# Nanobody mutations against a Janthinobacterium inhibitor I9 domain

The target is an inhibitor I9 domain-containing protein from an unclassified Janthinobacterium.

Target sequence: MQIASAERHAYIVLLAEPPLASYTVQGQHLESDSEAARRYVLDLEEKQNAVLALLGNVPVQYHYTVTLNGFAALLTENEVSRLKVIPGVTQVSSATVEQVNGAAINNKQQ

Starting nanobody, numbered sequentially like the target: QVQLQESGGGLEQPGGSLRLSCATSGVTLSRAVFGWYRQAPGKQRELVATFVEGFPPFYADFVEGRFTISRDNAKNTVYLQMNGLRPEDTAVYYCHAAVPRPGTPRQVGYWGQGTQVTVSS

This is the structural model for those sequences.
């Protein structure tokens, strides 16, 4: 019997809560270095870790809290499918060097 | 010091196009996360598009394929190509960069001054 999912690839996973840059209190954005901003960042990280715990022991590369709310992790196809049905996960995107800058652009005929 | 300066806003008709530019300086591009945000009168500032090194761009649902974020590393400039403009796209558009602080994994956000986009019906 083969393992159902074997290979891991890098993905960015986005969560529903607004990242720091989008977050407001009474219509005002927080200063990046403020105590309120630091506490909010910790709250975002706590939610990210809760989602990661539902996947088990997956390798995490980065946590994003400022422009995006989410994390980069090395995930199997099965783990990606499970993420897509977790409440609060809004997007799951695969990574490749060719798709972000030069390589994907170099493959365009236009 | 990080500096961001937007340009390219203006008045446009529904269905028209605009290209916003964000000139950057003082940023280590491979480690920064760039974004375009907008704020309409009486509304919260909301993410439009963002770019993370190594990944395809991310867009808010309301973009519906009409906008494209891109970067020209030689010019230290980030762009937002806006097509199929609608009156609800009327807002001040802001460039934003999240830049790693030396000695910590935490990032610091920097904002441009904004550029007005107005789409009249």

All structures and binding changes here are computational predictions, not experimental observations.

## Trial 1: G35R + A98V

G35R + A98V vs. the starting nanobody: predicted to be much weaker. The binder's G35 in CDR1 only grazes target T67, while its A98 in CDR3 rests against target V66. With both enlarged, the model finds no reliable binding position. Crowding is a plausible cause, though either mutation could be responsible. The starting design remains the current lead.

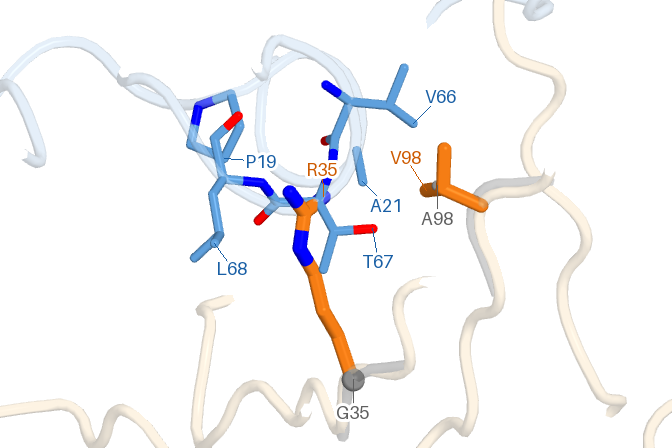
G35R + A98V laid onto the earlier pose near target V66 and T67, with old side chains gray, new ones orange and target residues blue. In every panel, a dashed line is a polar contact in that particular model; the text counts only contacts that most of the models share.

## Trial 2: H96N + Q107E

Bottom line on H96N + Q107E: improved predicted binding. In CDR3, N96 keeps the histidine's hydrogen bond to target T67 but gives up its contact with A21. The binder's Q107 only skimmed target V66, whereas E107 lies against Y62 and hydrogen-bonds to it and to the backbone of T65 and V66.

A carboxylate is a good acceptor for backbone NH groups, which may explain the gain, although the mutations are not separated here. Both carry forward into the new lead.

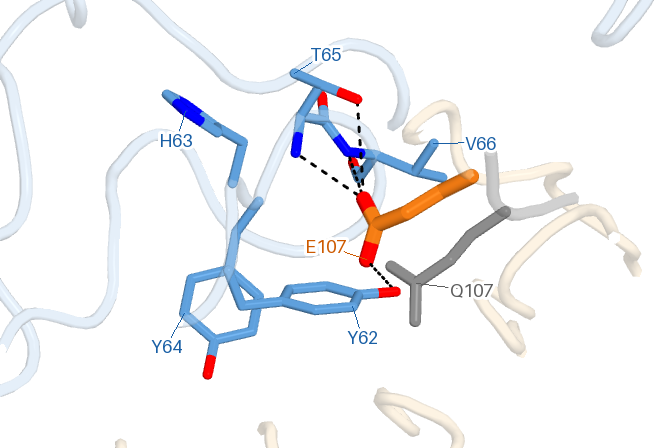
Q107E beside the target stretch from Y62 to V66.

## Trial 3: F34W + F58L + A98M

F34W + F58L + A98M makes the nanobody bind worse in the model. In CDR1, W34 loses the phenylalanine's faint touch on target T67. In CDR2, L58 still reaches target L14 but no longer Q91, while M98 in CDR3 stays against V66.

The pose shifts, and the binder's Y37 and R45 lose hydrogen bonds to the target backbone. That makes blame hard to assign. None of these mutations is kept.

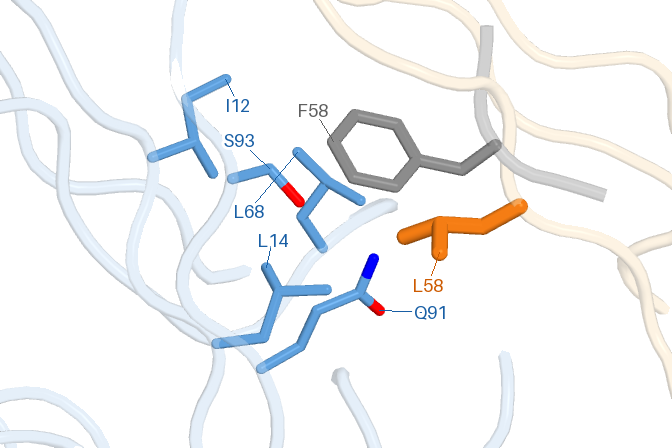
F58L with target I12, L14, L68, Q91 and S93.

## Trial 4: N96M

The outcome of N96M is a predicted gain in binding. The binder's asparagine hydrogen-bonded to target T67, and the methionine instead nestles against both V66 and T67. Framework residue Y37 also loses its bond to the T67 backbone.

Covering the methyl groups of valine and threonine with a flexible, nonpolar side chain appears to be worth more than those polar contacts. M96 joins the current lead.

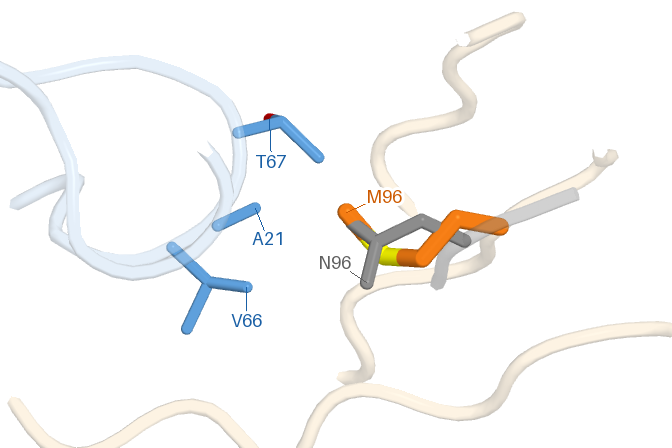
N96M near target A21, V66 and T67.

## Trial 5: A98N + P100I

A98N + P100I vs. the current lead: much weaker, as modelled. These CDR3 positions keep their partners, with 98 against target V66 and 100 against Y62. The binder even gains hydrogen bonds through Y37 and E107, so the contacts do not explain the drop. A polar amide beside valine or a less rigid loop could be costly. The pair is dropped.

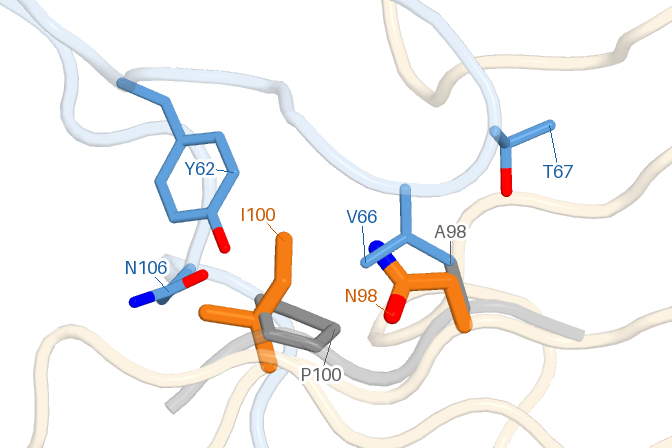
A98N + P100I with target Y62, V66, T67 and N106.

## Trial 6: E53A + E107V

Bottom line on E53A + E107V: far poorer predicted binding. The binder's E53 in CDR2 has no lasting target contact, but E107 hydrogen-bonds to target Y62 and the T65 and V66 backbone. Valine's side chain cannot make those bonds, and the variant has no dependable pose. Position 107 is the likelier culprit, and the lead is unchanged.

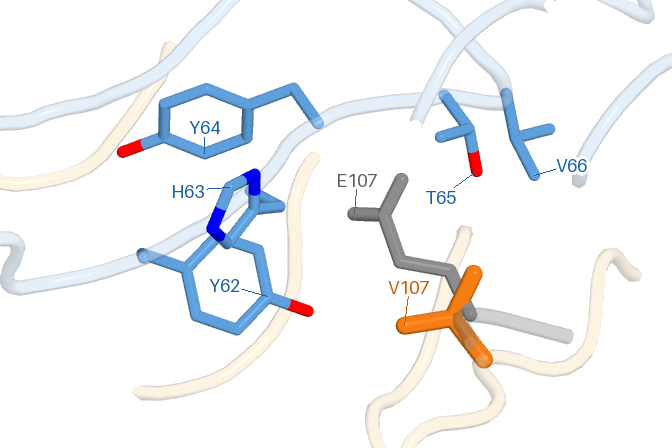
E107V laid onto the earlier pose along target Y62 to V66.

## Trial 7: F55M

F55M leaves the binder with lower predicted affinity. Its F55 ring in CDR2 sits among target A10, Y11, I12, S94 and A95. Methionine contacts Q61 and A72 instead, and the pose shifts, taking the binder's V33 from target Y64 to Y62.

Since this is a single mutation, it suggests that being hydrophobic is not enough here and that a flat ring fits the site better. F55 stays.

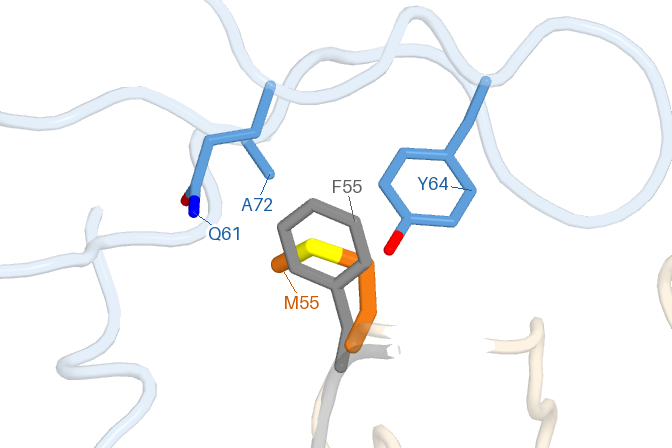
F55M near target Q61, Y64 and A72, with the old binder laid onto the new pose.

## Trial 8: V33S + G54I + F55N

The computed outcome of V33S + G54I + F55N is a large loss of binding. The binder's V33 leans on target Y64 and T67, but serine only brushes T67. G54 hydrogen-bonds through its backbone to target T96, while I54 touches target E98 instead. N55 makes only glancing contacts where the ring was well seated.

The pose shifts too, and any of these losses could contribute. All three mutations are discarded.

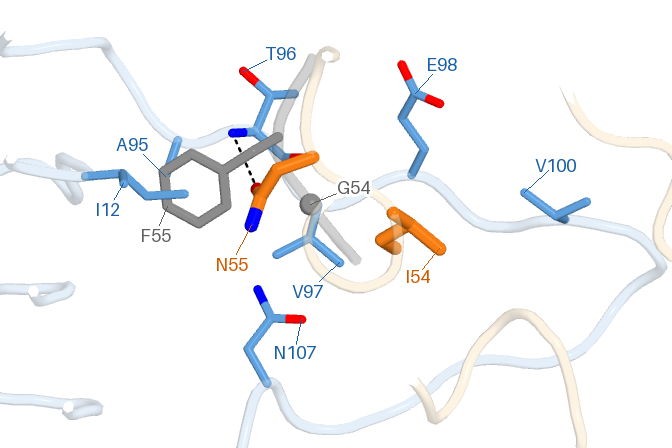
F55N + G54I near target I12 and the stretch from A95 to E98.

## Trial 9: R31Y + F55Y + P100Q

R31Y + F55Y + P100Q vs. the current lead: predicted to be stronger. In CDR1, R31 had no stable partner, and Y31 lightly touches target Y62. The binder's Y55 keeps the phenylalanine's contacts with A10, Y11, I12, S94 and A95, and Q100 takes over from proline against Y62.

Tyrosine preserves the ring shape at 55, but the contacts change too little to show where the gain comes from. All three enter the lead together.

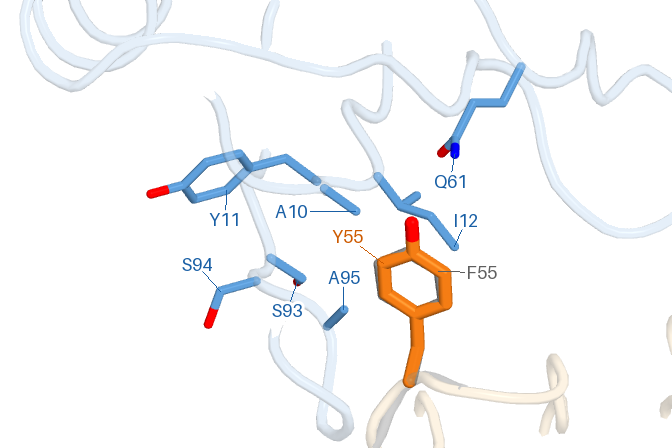
F55Y among target A10, Y11, I12, Q61, S93, S94 and A95.

## Trial 10: Y55Q + E107H + G109E

Bottom line on Y55Q + E107H + G109E: much poorer binding in the model. This removes the binder's ring beside target I12 and its carboxylate along T65 and V66. It also puts a charge at CDR3 position 109, where glycine just skims target V66. No convincing complex emerges, and each change is a plausible cause. The current lead stands.

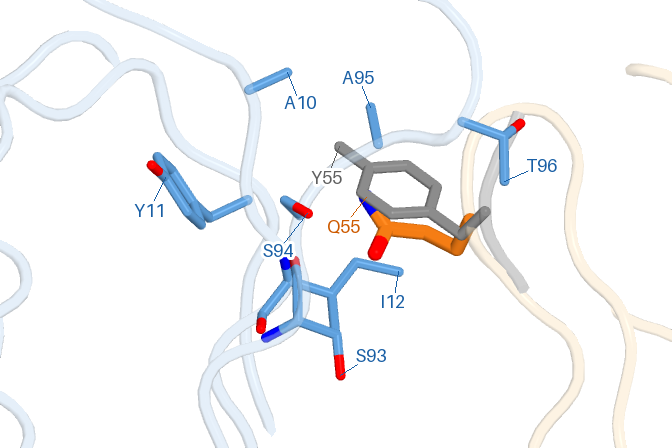
Y55Q laid onto the earlier pose near target A10 to I12 and S93 to T96.

## Trial 11: P56I + F58L

P56I + F58L is expected to make the nanobody bind worse. In CDR2, I56 keeps proline's contact with target T96 and adds backbone hydrogen bonds to S93 and S94. L58 retains target Q91 and S93 but loses I12, L14 and L68, which phenylalanine reached.

The new hydrogen bonds apparently fail to make up for uncovering that hydrophobic patch. Trial 3 points the same way, though F58L is never tested alone. Neither mutation is kept.

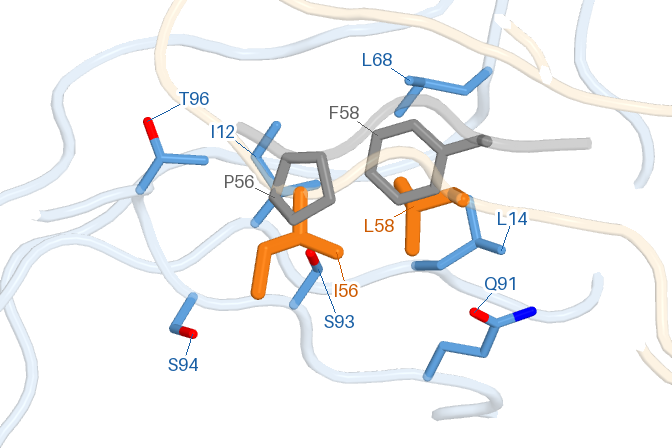
F58L + P56I with target I12, L14, L68, Q91, S93, S94 and T96.

## Trial 12: Y55F + M96H + E107Q

The outcome of Y55F + M96H + E107Q is a large predicted loss of binding. Each restores a starting residue. The binder's F55 has the same contacts as tyrosine, and H96 trades packing against target V66 and T67 for a hydrogen bond to T67.

Q107 still touches target Y62 but loses Y64, V66 and the backbone hydrogen bonds. This fits the idea that an amide is a poor substitute for the carboxylate, without isolating it. The lead keeps Y55, M96 and E107.

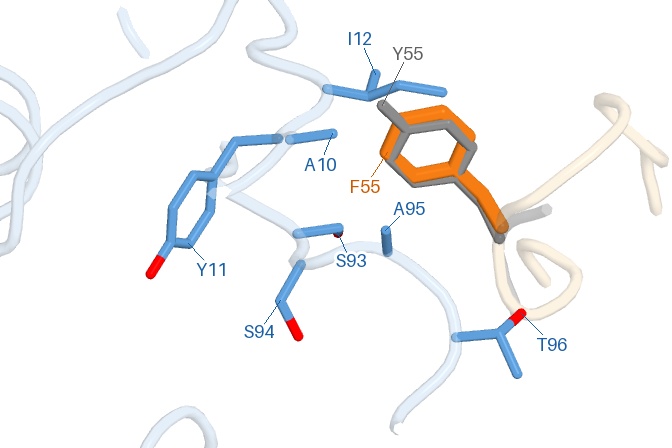
Y55F beside target A10 to I12 and S93 to T96.

## Trial 13: V52A + Y55D + E107D

V52A + Y55D + E107D vs. the current lead: far weaker by prediction. The binder's V52 and Y55 both cover target I12, so these mutations strip nonpolar surface from that spot and add a charge. D107 remains acidic but may be too short to reach the target backbone at T65 and V66. The model cannot settle on a pose, leaving these explanations untested, and the variant is dropped.

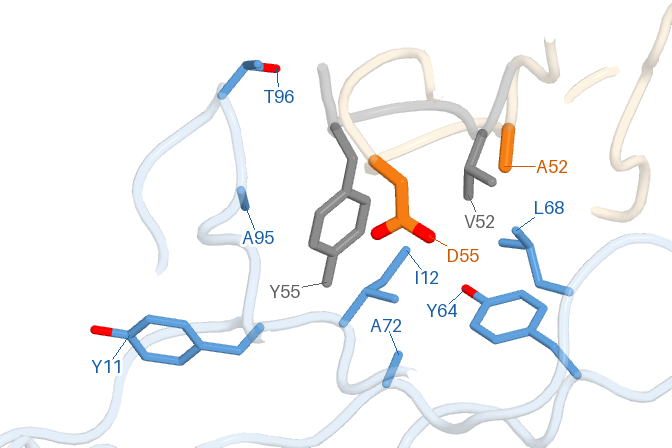
Y55D + V52A laid onto the earlier pose near target Y11, I12, Y64, L68, A95 and T96.

## Trial 14: T50L

Bottom line on T50L: improved computed binding. The binder's T50 in CDR2 touches target L68, and leucine reaches both L68 and T67. A larger, fully nonpolar side chain probably fills this space better.

Elsewhere, the binder's Y31 settles against target Q61 and Y62, and E107 regains a hydrogen bond to Y62. Its Q44 loses a bond to target T24, and M96 slips off V66. L50 becomes part of the current lead.

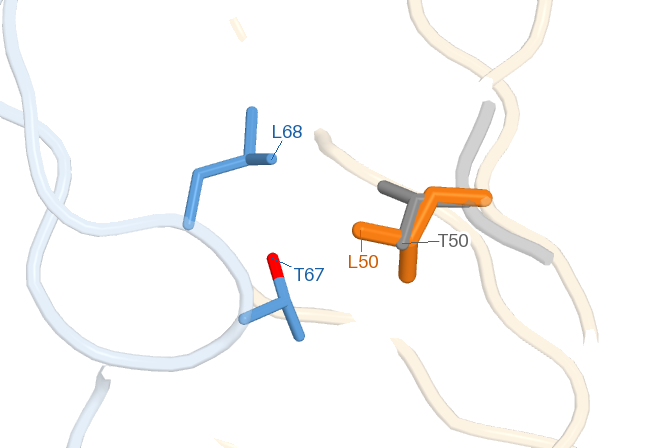
T50L next to target T67 and L68.

## Trial 15: Y31K + Y55F

Y31K + Y55F makes the nanobody bind much worse, according to the model. The binder's Y31 lies against target Q61 and Y62, while lysine scarcely reaches Y62. F55 again keeps the same neighbors as tyrosine.

The visible loss is at 31, suggesting that a ring suits this surface better than a flexible cation. A role for the Y55 hydroxyl cannot be excluded. Both tyrosines stay.

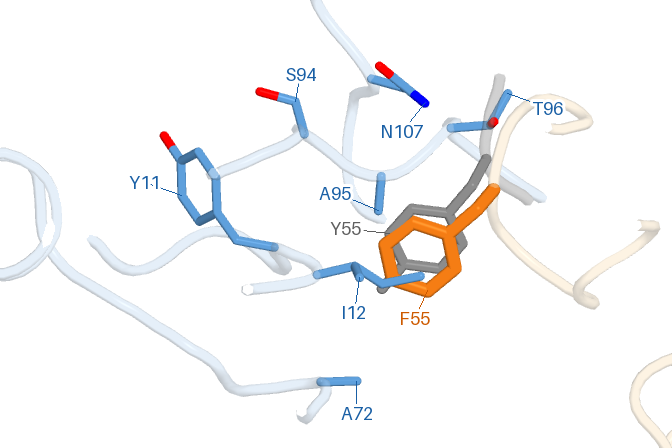
Y55F with target Y11, I12, A72, S94, A95 and T96.

## Trial 16: E107G

The outcome of E107G is a steep loss of predicted binding. The binder's glutamate lies along target Y62, Y64 and V66, hydrogen-bonding to Y62 and the backbone of T65 and V66. With glycine, no trustworthy pose remains.

This single mutation is the clearest evidence that E107 anchors the modelled interface, although extra loop flexibility may contribute. The lead is unchanged.

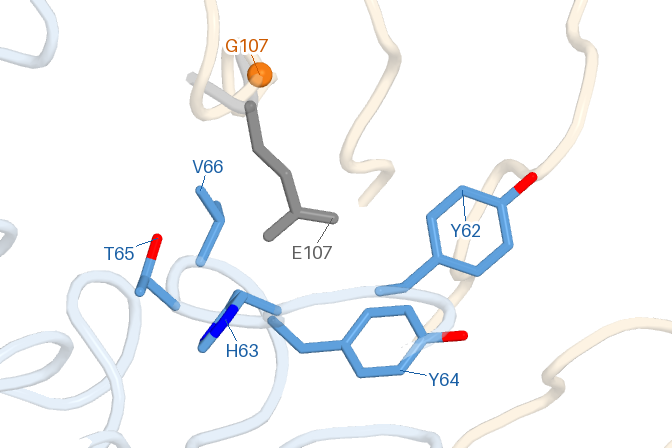
E107G beside target Y62, H63, Y64, T65 and V66.

## Trial 17: V33P

V33P vs. the current lead: predicted to be much weaker. The binder's valine spans target Y64 and T67, whereas proline keeps only Y64. Its Y31 also loses target Q61, and Q100 loses a backbone hydrogen bond to Y62.

Proline restricts the backbone and lacks an NH, so it may distort CDR1 and disturb neighboring contacts. V33 is retained.

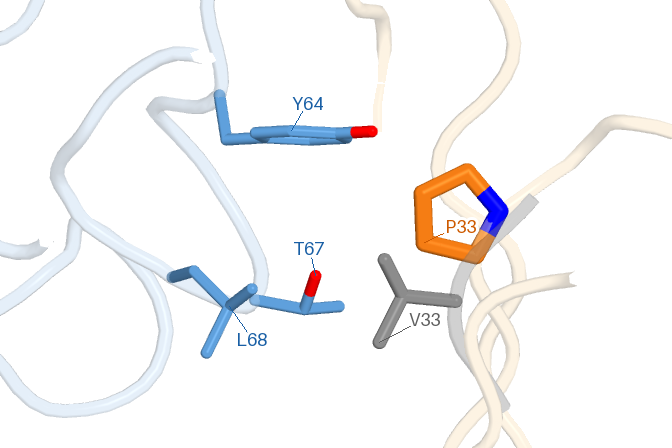
V33P near target Y64, T67 and L68.

## Trial 18: G109V

Bottom line on G109V: far poorer modelled binding. The binder's G109 makes only a slight contact with target V66, yet valine leaves the model without a credible pose. There may be no room for a side chain, or CDR3 may need a backbone shape that glycine allows in order to place E107. The glycine stays.

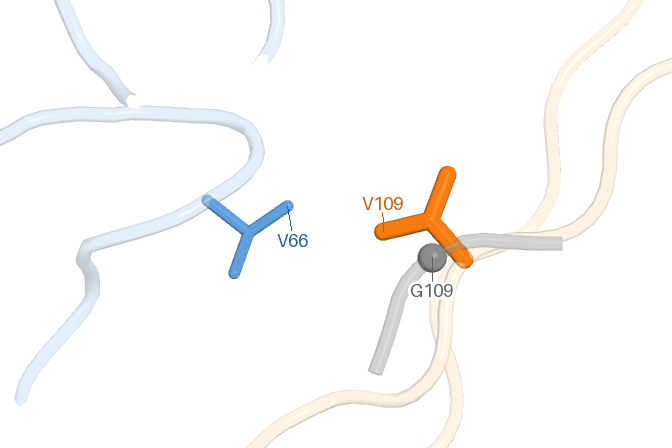
G109V beside target V66.

## Trial 19: L50Q + Y55W + E107L

L50Q + Y55W + E107L is predicted to make the nanobody bind much worse. The binder gets a polar amide where leucine met target T67 and L68, a bulkier ring at the A10 to I12 site, and no carboxylate for the T65 and V66 backbone.

No reliable pose is found. Losing E107 could be enough by itself, so this says little about tryptophan at 55. The variant is discarded.

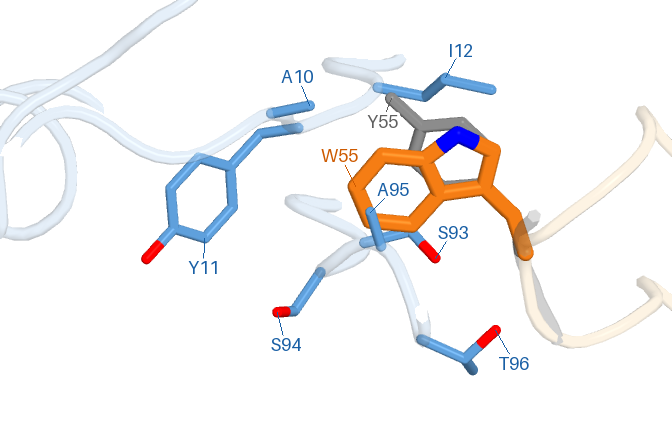
Y55W laid onto the earlier pose near target A10 to I12 and S93 to T96.

## The resulting nanobody

The best design is the lead from trial 14, carrying R31Y + T50L + F55Y + H96M + P100Q + Q107E. It is predicted to bind far better than the starting nanobody, and the model is confident in its interface.

Final sequence: QVQLQESGGGLEQPGGSLRLSCATSGVTLSYAVFGWYRQAPGKQRELVALFVEGYPPFYADFVEGRFTISRDNAKNTVYLQMNGLRPEDTAVYYCMAAVQRPGTPREVGYWGQGTQVTVSS

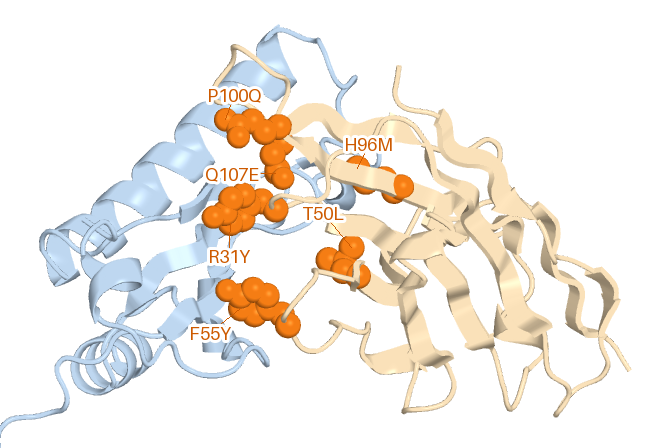
The final complex, with the target pale blue, the binder pale orange and side chains that differ from the start shown as orange spheres.

## What this target wants from a binder

The predictions favor glutamate at binder position 107, where it can hydrogen-bond to target Y62 and the backbone of T65 and V66. Around it, they favor nonpolar side chains against target T67: V33, L50, M96 and a small A98. Binder Y31 and Q100 meet target Y62, though neither was tested alone.

In CDR2, the model prefers tyrosine or phenylalanine at 55 against target A10 to I12, S94 and A95. It also appears to favor phenylalanine at 58 over target I12, L14 and L68. Binder V52 adds cover on I12, and G54 and P56 meet T96. Further contacts come from binder Y37, Q44 and R45 against target A21, G27 and H29 respectively, and from a salt bridge between binder R106 and target E45. Those four binder positions were never varied.

The predictions argue against replacing E107, removing the ring at 55, putting proline at 33 or enlarging G109. Combined mutations also suggest caution about shrinking F58 or adding bulk at 35 and 98. Extra hydrogen bonds alone are a poor guide here, since several variants gain them and are still predicted to bind worse.